# Nanobody variants against a VOC domain-containing protein

The target was a VOC domain-containing protein from Sphingomonadales.

Target sequence: MQVKGISWVGVGTDAFQPTLDFFTTVLGLETKIVDPRGVAMLTVGDGQILELFGPGTGGRALTSPPVIAFEVDDVCAAHAELIAKGVEVIGDIGTWNGFEWLYFRGPDDHIYAVKKTPPPGWEETA

Starting nanobody, numbered sequentially along the chain: EVQLLESGGGLVQAGDSLRLSCAASGRTSVISIMGWFRQAPGKEREFVAAILWDGGGTYYADSVKGRFTISRDNAKNTVYLQMNSLKPEDTAIYYCAALVIPGFRAGQHEGAYSYWGQGTQVTVSS

Predicted starting complex, target first:
């Protein structure tokens, strides 16, 4: 696989609304999706995503420490390569709204991912 | 690795109740959401219900809301689906599924689930 960059970071917090407000008002990040149950997707730079997970969302605990997703062209090929190299993959390839991803465990026992981001405009079908 | 095992399916009469169980084993600390999906003959698999592993809430498809209840026993790593007032249209193979990190509305979208059970048949005769 060829890693093209970091395209997504999942961040868990117990202070959802204050942290979201900080990212939008102090750092000037734009929200793409805000779920009133305490999940938010923010754009960073040239379309990279910061996803914020508050308490009670299921993602809060698993994104502390933050989870980093590396952008690749082909998640299926990356899956096969990770297995061939003896990397512990976590479940099957996930899909949502044109996104594809695969979680894996690093040698530090933390969760990482490889991900393919769809073309711009995906948020209108969310 | 995570393994999911459904049980509790069977043949019942319209108006009856059934309780399905899904036992999760292995490295279950990676699970954020447990969900139930069903597939009727000749139809696509559809969302039924989901529960946040950390106790943050439940989700239901409109077709089962008020009749089905999803619950969990974290001490046993087990999720239950209590199905009341069963109808012939509830006839399907019911699948348990587990999701690692939820995104926006991921709990209702089958593509986001990383682990799947083998399914258990529920048949409701008139």
């Amino acid at each position: 696989m060829q890693v093209k960059g970091i395209s997504w970071v999942g961040v868990g917090t117990d202070a959802f609304q204050p942290t979201l407000d900080f990212f939008t008002t102090v750092l000037g990040l734009e929200t793409k999706i805000v779920d009133p149950r305490g999940v938010a997707m923010l754009t960073v730079g040239d379309g990279q995503i910061l996803e914020l997970f508050g308490p009670g969302t299921g993602g809060r605990a698993l994104t502390s420490p933050p989870v980093i997703a590396f952008e690749v062209d082909d998640v299926c090929a990356a899956h096969a390569e990770l297995i061939a190299k003896g990397v512990e993959v976590i479940g099957d390839i996930g899909t949502w709204n044109g996104f594809e991803w695969l979680y894996f465990r690093g040698p530090d026992d933390h969760i990482y991912a490889v991900k393919k981001t769809p073309p711009p405009g995906w948020e209108e079908t969310a | 690795e995570v393994q999911l095992l459904e049980s509790g399916g069977g043949l019942v009469q319209a108006g009856d109740s059934l309780r399905l169980s899904c036992a999760a084993s292995g490295r279950t600390s990676v699970i954020s959401i447990m969900g139930w999906f069903r597939q009727a003959p000749g139809k696509e698999r559809e969302f039924v219900a989901a529960i946040l592993w950390d106790g943050g809430g439940t989700y239901y498809a409109d077709s089962v809301k008020g009749r089905f209840t999803i619950s969990r026993d974290n001490a046993k790593n087990t999720v239950y689906l209590q199905m009341n007032s069963l109808k012939p249209e509830d006839t399907a193979i019911y699948y348990c599924a587990a999701l690692v990190i939820p995104g926006f509305r991921a709990g209702q979208h089958e593509g986001a689930y990383s682990y799947w059970g083998q399914g258990t048949q529920v048949t409701v005769s008139s």

All structures and changes in binding described here were predicted by computation, and none was confirmed by measurement.

(1) The first variant carried Arg105→Gly in the binder's CDR3, where the arginine only grazed target Asp35. The edit was predicted to leave binding about the same as in the starting design, which remained the reference. Gly105 made no steady contact with the target, suggesting that the arginine had contributed little in this setting.

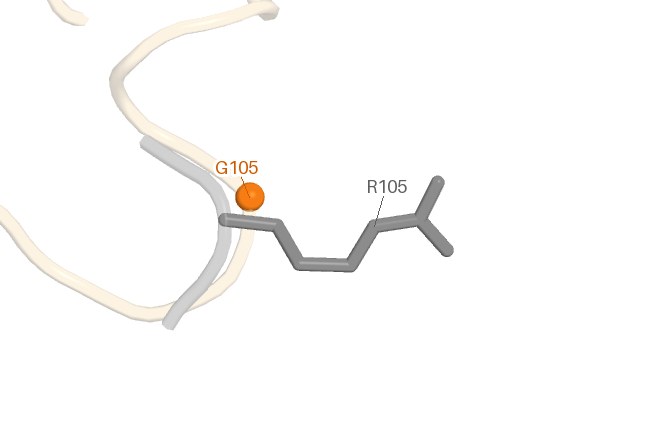
Arg105→Gly, with no target residue near enough to draw; close-ups show the old side chain in gray, the new one in orange and target residues in blue. Dashes in these pictures mark polar contacts in a single prediction; the text goes by what most predictions agree on, which may be fewer bonds.

(2) Gly56→Asp in CDR2 was combined with Ile101→Met in CDR3. Binder Gly56 lay at the edge of contact with target Gly56, whereas Ile101 packed against target Phe53, Leu62, Thr63, Val67 and Tyr103. The binder bearing both edits was predicted to engage the target far less tightly than the reference, and no reliable pose emerged. Flexible methionine may fit this largely hydrophobic pocket less well than branched isoleucine, but the added charge could also have been responsible.

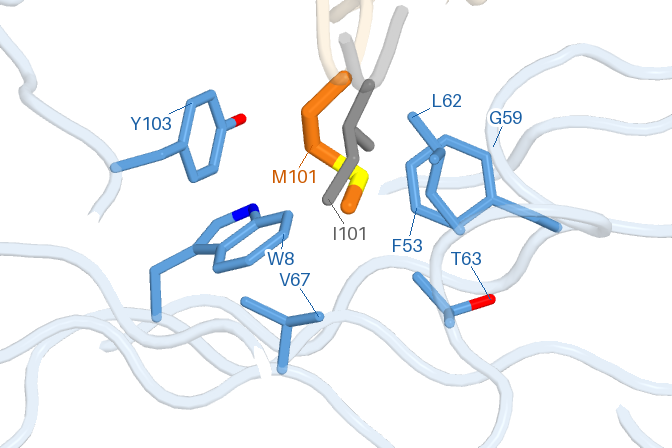
Ile101→Met, shown with target Trp8, Phe53, Leu62, Thr63, Val67 and Tyr103.

(3) Pro102→Tyr replaced a CDR3 proline that rested on target Gly58 and Gly59. The prediction marked this variant as a worse binder. Tyr102 reached elsewhere, hydrogen-bonding to target Asp35 and packing on Val39. These contacts apparently did not make up for losing a compact ring that fitted against the glycines and probably stiffened the binder's loop.

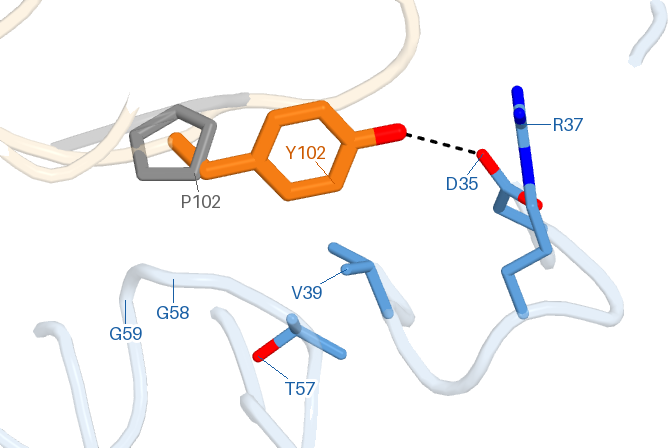
Pro102→Tyr, shown with target Asp35, Val39, Gly58 and Gly59.

(4) Asp54→Gln in CDR2 was paired with Gly111→Leu in CDR3. Asp54 had no steady target contact, while Gly111 formed a backbone-to-backbone hydrogen bond with target Thr95. Predicted binding moved sharply downward, and the complex could not be modelled with confidence. A bulky leucine may have hindered the close approach of the two backbones, although the edits were not separated.

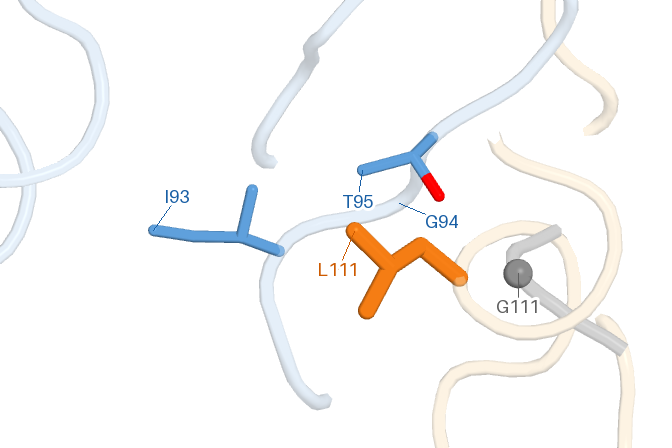
Gly111→Leu, with the variant overlaid on the reference pose beside target Ile93, Gly94 and Thr95.

(5) Tyr115→Arg was examined next. This CDR3 tyrosine packed on target Ile90 and Gly91 and hydrogen-bonded to the Gly91 backbone. The edit was predicted to reduce binding greatly and left no dependable pose. Arginine can donate hydrogen bonds, but it is probably a poor substitute for an aromatic ring lying on this nonpolar patch.

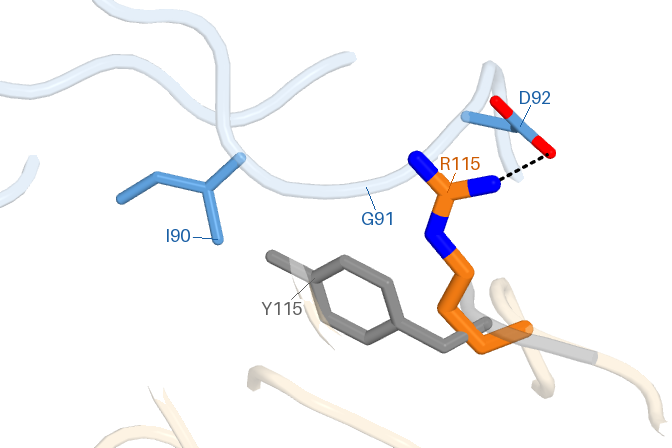
Tyr115→Arg, shown with target Ile90, Gly91 and Asp92.

(6) Ile101→Asn changed only the CDR3 residue seated among target Phe53, Leu62, Thr63, Val67 and Tyr103. The resulting binder was expected to hold the target far more weakly than the reference, and its placement was uncertain. Burying a polar amide among mostly hydrophobic side chains is costly, which likely explains the loss.

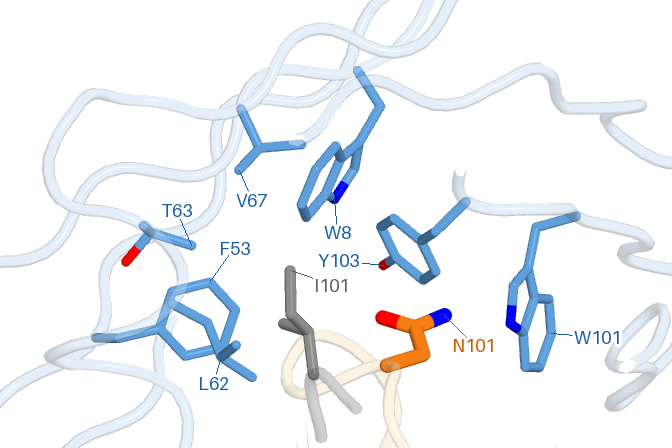
Ile101→Asn, shown with target Phe53, Leu62, Thr63, Val67 and Tyr103.

(7) Val100→Leu lengthened a CDR3 side chain that packed against target Ile90 and Tyr103. This was computed to be a much worse binder, with no trustworthy pose. Because both residues are hydrophobic, the result points to shape: the site may have room for a short, β-branched valine but not for leucine.

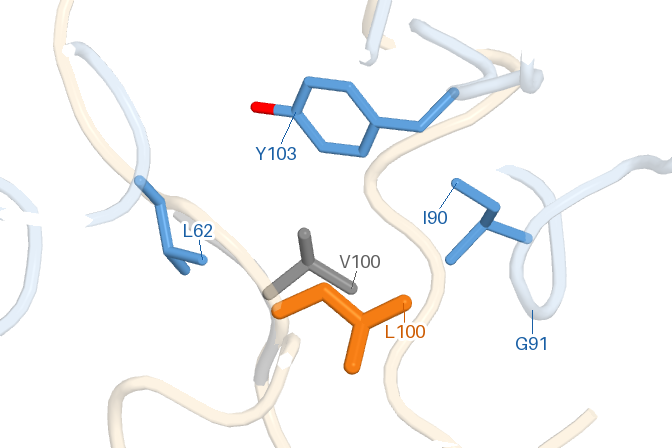
Val100→Leu, with the variant overlaid on the reference pose beside target Leu62, Ile90, Gly91 and Tyr103.

(8) Gly103→Phe added a side chain at a CDR3 position that had barely reached target Glu51. The predicted direction of binding was upward, and the variant became the reference. Phe103 packed against target Trp8, Met41, Trp96, Trp101 and Lys115, apparently filling an aromatic-rich pocket that glycine had left empty. Elsewhere, binder Ser32 gained a hydrogen bond to the target Gly58 backbone, the Ile101 backbone gained one to target Tyr103, and binder Phe104 picked up packing on target Val39.

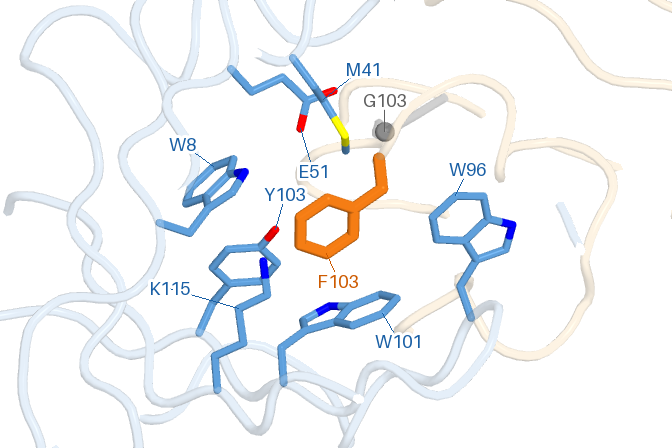
Gly103→Phe, shown with target Trp8, Met41, Glu51, Trp96, Trp101 and Lys115.

(9) Arg105→Lys was tested on the Phe103 background, in which the arginine formed a salt bridge with target Asp35 but also lay near the like-charged target Arg37. Essentially no effect on binding was predicted, and the reference was kept. Lys105 only brushed target Trp96. Binder Phe103 lost contact with target Lys115, Phe104 with Val39, and Ser114 its backbone hydrogen bond to Asp92. As with glycine earlier, the arginine seemed dispensable, perhaps because nearby repulsion offset its salt bridge.

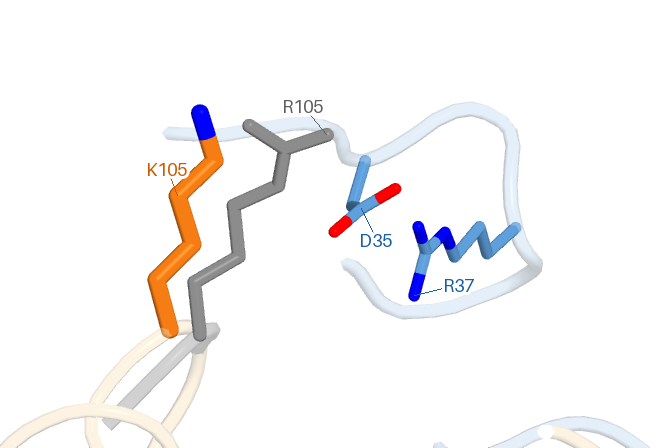
Arg105→Lys, shown with target Asp35 and Arg37.

(10) Ser32→Glu in CDR1 was combined with His109→Met in CDR3. Ser32 packed on target Gly58 and hydrogen-bonded to its backbone, and His109 lay against target Trp96. The binder bearing this pair was predicted to engage far less tightly than the reference and had no well-defined pose. Glutamate may be too large for the serine's position, or methionine may pack less well than a ring on tryptophan.

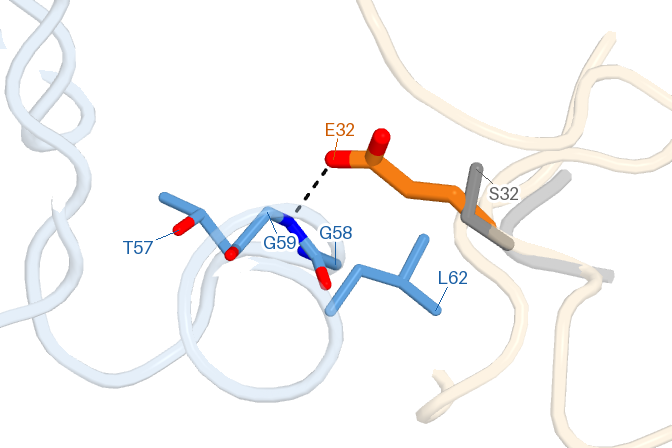
Ser32→Glu, shown with target Thr57, Gly58, Gly59 and Leu62.

(11) Ser32→Arg was paired with Asp54→Gly. The serine sat on target Gly58 as before, while Asp54 lightly touched target Gly56, Thr57 and Gly58. The variant was predicted to be a far worse binder and could not be placed reliably. Large losses with either charge at position 32 would fit a shortage of space there, but each variant included a second edit.

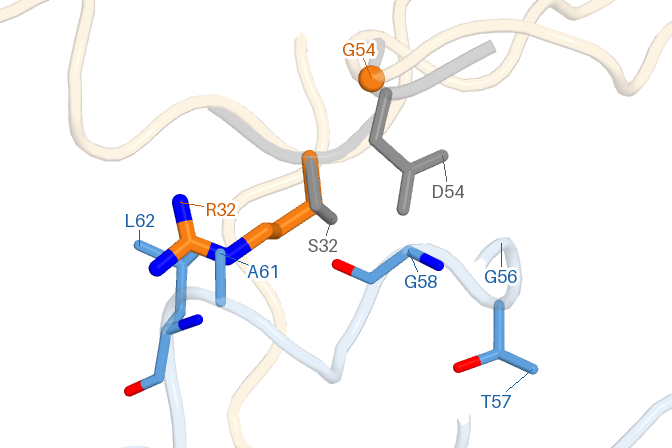
Ser32→Arg and Asp54→Gly, with the variant overlaid on the reference pose beside target Gly56, Thr57, Gly58, Ala61 and Leu62.

(12) Pro102→Arg and Phe103→Tyr altered adjacent CDR3 residues. The proline lay on target Gly58 and Gly59, and the phenylalanine among target Trp8, Met41, Trp96, Trp101 and Lys115. Computed binding shifted downward. Arg102 barely reached target Glu51 and Phe53. Binder Tyr103 kept Met41 and Trp96 but left Trp8, Trp101 and Lys115, instead contacting target Ile33 and hydrogen-bonding to Glu124. Binder Arg105 gained a salt bridge to Glu124, while Ser32 lost its hydrogen bond and Phe104 lost packing on target Ile33 and Val34. Either the missing proline or the added hydroxyl may have displaced the loop, trading hydrophobic packing for polar contacts.

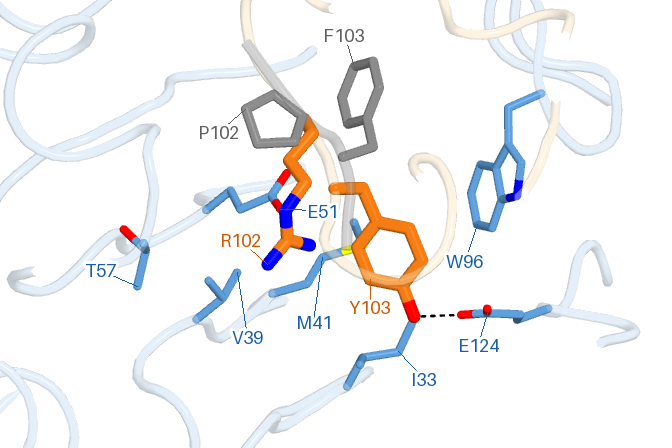
Pro102→Arg and Phe103→Tyr, shown with target Ile33, Met41, Glu51, Trp96 and Glu124.

(13) His109→Asn and Gly111→Ser were examined together in CDR3. His109 packed on target Trp96, and Gly111 paired with the backbone of target Thr95. The edits were predicted to reduce binding. Ser111 kept the backbone bond and added further hydrogen bonds to Thr95, but neighbouring binder Ala112 lost its own, and Asn109 only skimmed Thr95 and Trp96. The new bonds probably failed to offset weaker ring packing, disturbed backbone pairing, or both.

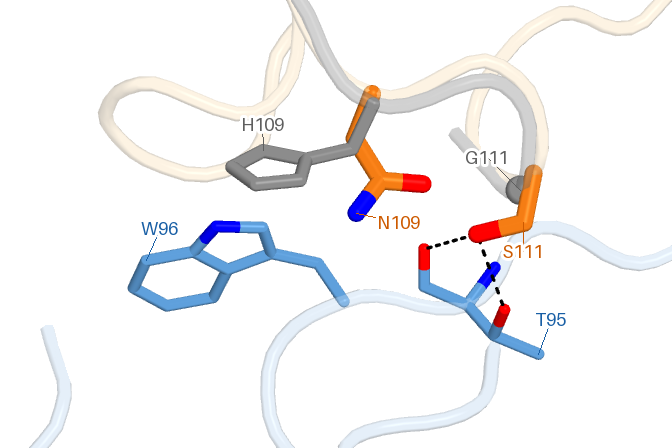
His109→Asn and Gly111→Ser, shown with target Thr95 and Trp96.

(14) Leu52→Ser in CDR2 was combined with Gly107→Tyr in CDR3. Leu52 packed on target Thr57, and Gly107 made no steady contact. The binder bearing both edits was predicted to engage the target far more tightly, and it became the reference. Ser52 hydrogen-bonded to the backbone of target Gly56, while Tyr107 only grazed target Arg37. Binder Ser114 changed how it bonded to the target Asp92 backbone, Arg27 lost a salt bridge to target Asp109, and Tyr115 lost packing on target Ile90. A small serine may let CDR2 settle closer to the glycine-rich target loop, but neither edit was tested alone, and the contacts do not fully explain so large a gain.

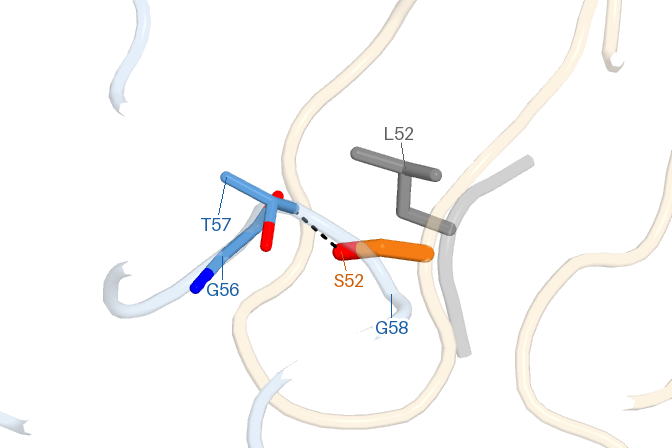
Leu52→Ser, shown with target Gly56, Thr57 and Gly58.

(15) Ser52→Gly and Asp54→Tyr both changed CDR2. In the reference, Ser52 hydrogen-bonded to the target Gly56 backbone, and Asp54 now packed on target Ala61 and hydrogen-bonded to its backbone. The prediction indicated a worse binder, so the reference was retained. Gly52 had no steady contact, and Tyr54 packed on target Ala61 and Leu62 without the hydrogen bond. Binder Phe104 also lost contact with target Val34, and Ser114 its bond to target Asp92. The added packing probably did not repay the lost hydrogen bonds.

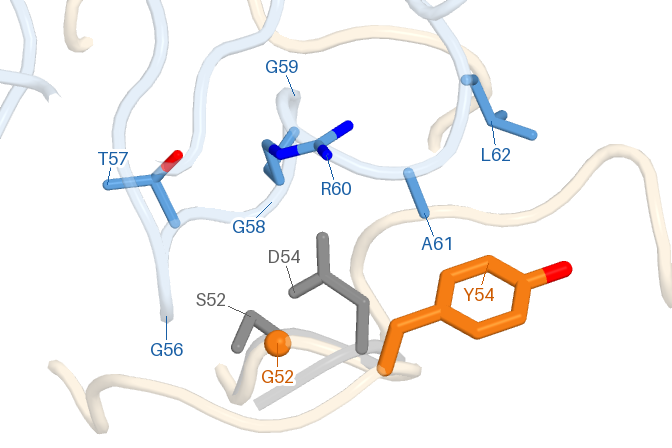
Ser52→Gly and Asp54→Tyr, shown with target Gly56, Thr57, Gly58, Ala61 and Leu62.

The best design overall was variant 14, which carried Leu52→Ser, Gly103→Phe and Gly107→Tyr. It was predicted to bind far better than the starting nanobody, and its interface was modelled with confidence.

Final sequence: EVQLLESGGGLVQAGDSLRLSCAASGRTSVISIMGWFRQAPGKEREFVAAISWDGGGTYYADSVKGRFTISRDNAKNTVYLQMNSLKPEDTAIYYCAALVIPFFRAYQHEGAYSYWGQGTQVTVSS

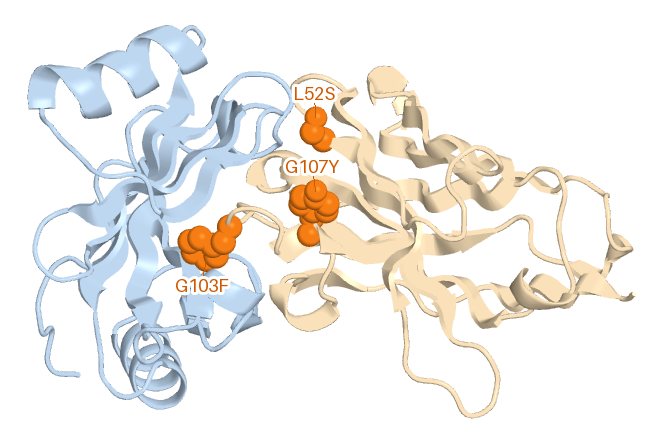
The final complex, with the target in pale blue, the binder in pale orange and side chains that differ from the start as orange spheres.

Taken together, the predictions favored a closely fitted hydrophobic CDR3. They preferred binder Val100 against target Ile90 and Tyr103, Ile101 in the pocket around target Phe53, Leu62 and Val67, and Pro102 against target Gly58 and Gly59. They also favored Phe103 among target Trp8, Met41, Trp96 and Trp101, and Tyr115 over target Gly91. Binder Phe104 covered target Ile33 to Asp35 and Val39 but was never varied. Position 105 tolerated both glycine and lysine.

Around this core, the preferred design used small or polar residues to meet the target's backbone: Ser32 at Gly58, Ser52 at Gly56, Asp54 at Ala61, and Gly111 and Ala112 at Thr95. It also kept His109 on target Trp96 and included Tyr107. Evidence for these positions was weaker, since they were changed only in pairs or, for Ala112, not at all. The predictions argued against leucine at 100, a polar residue at 101, bulky replacements for Pro102 and arginine at 115, and more tentatively against long charged side chains at 32.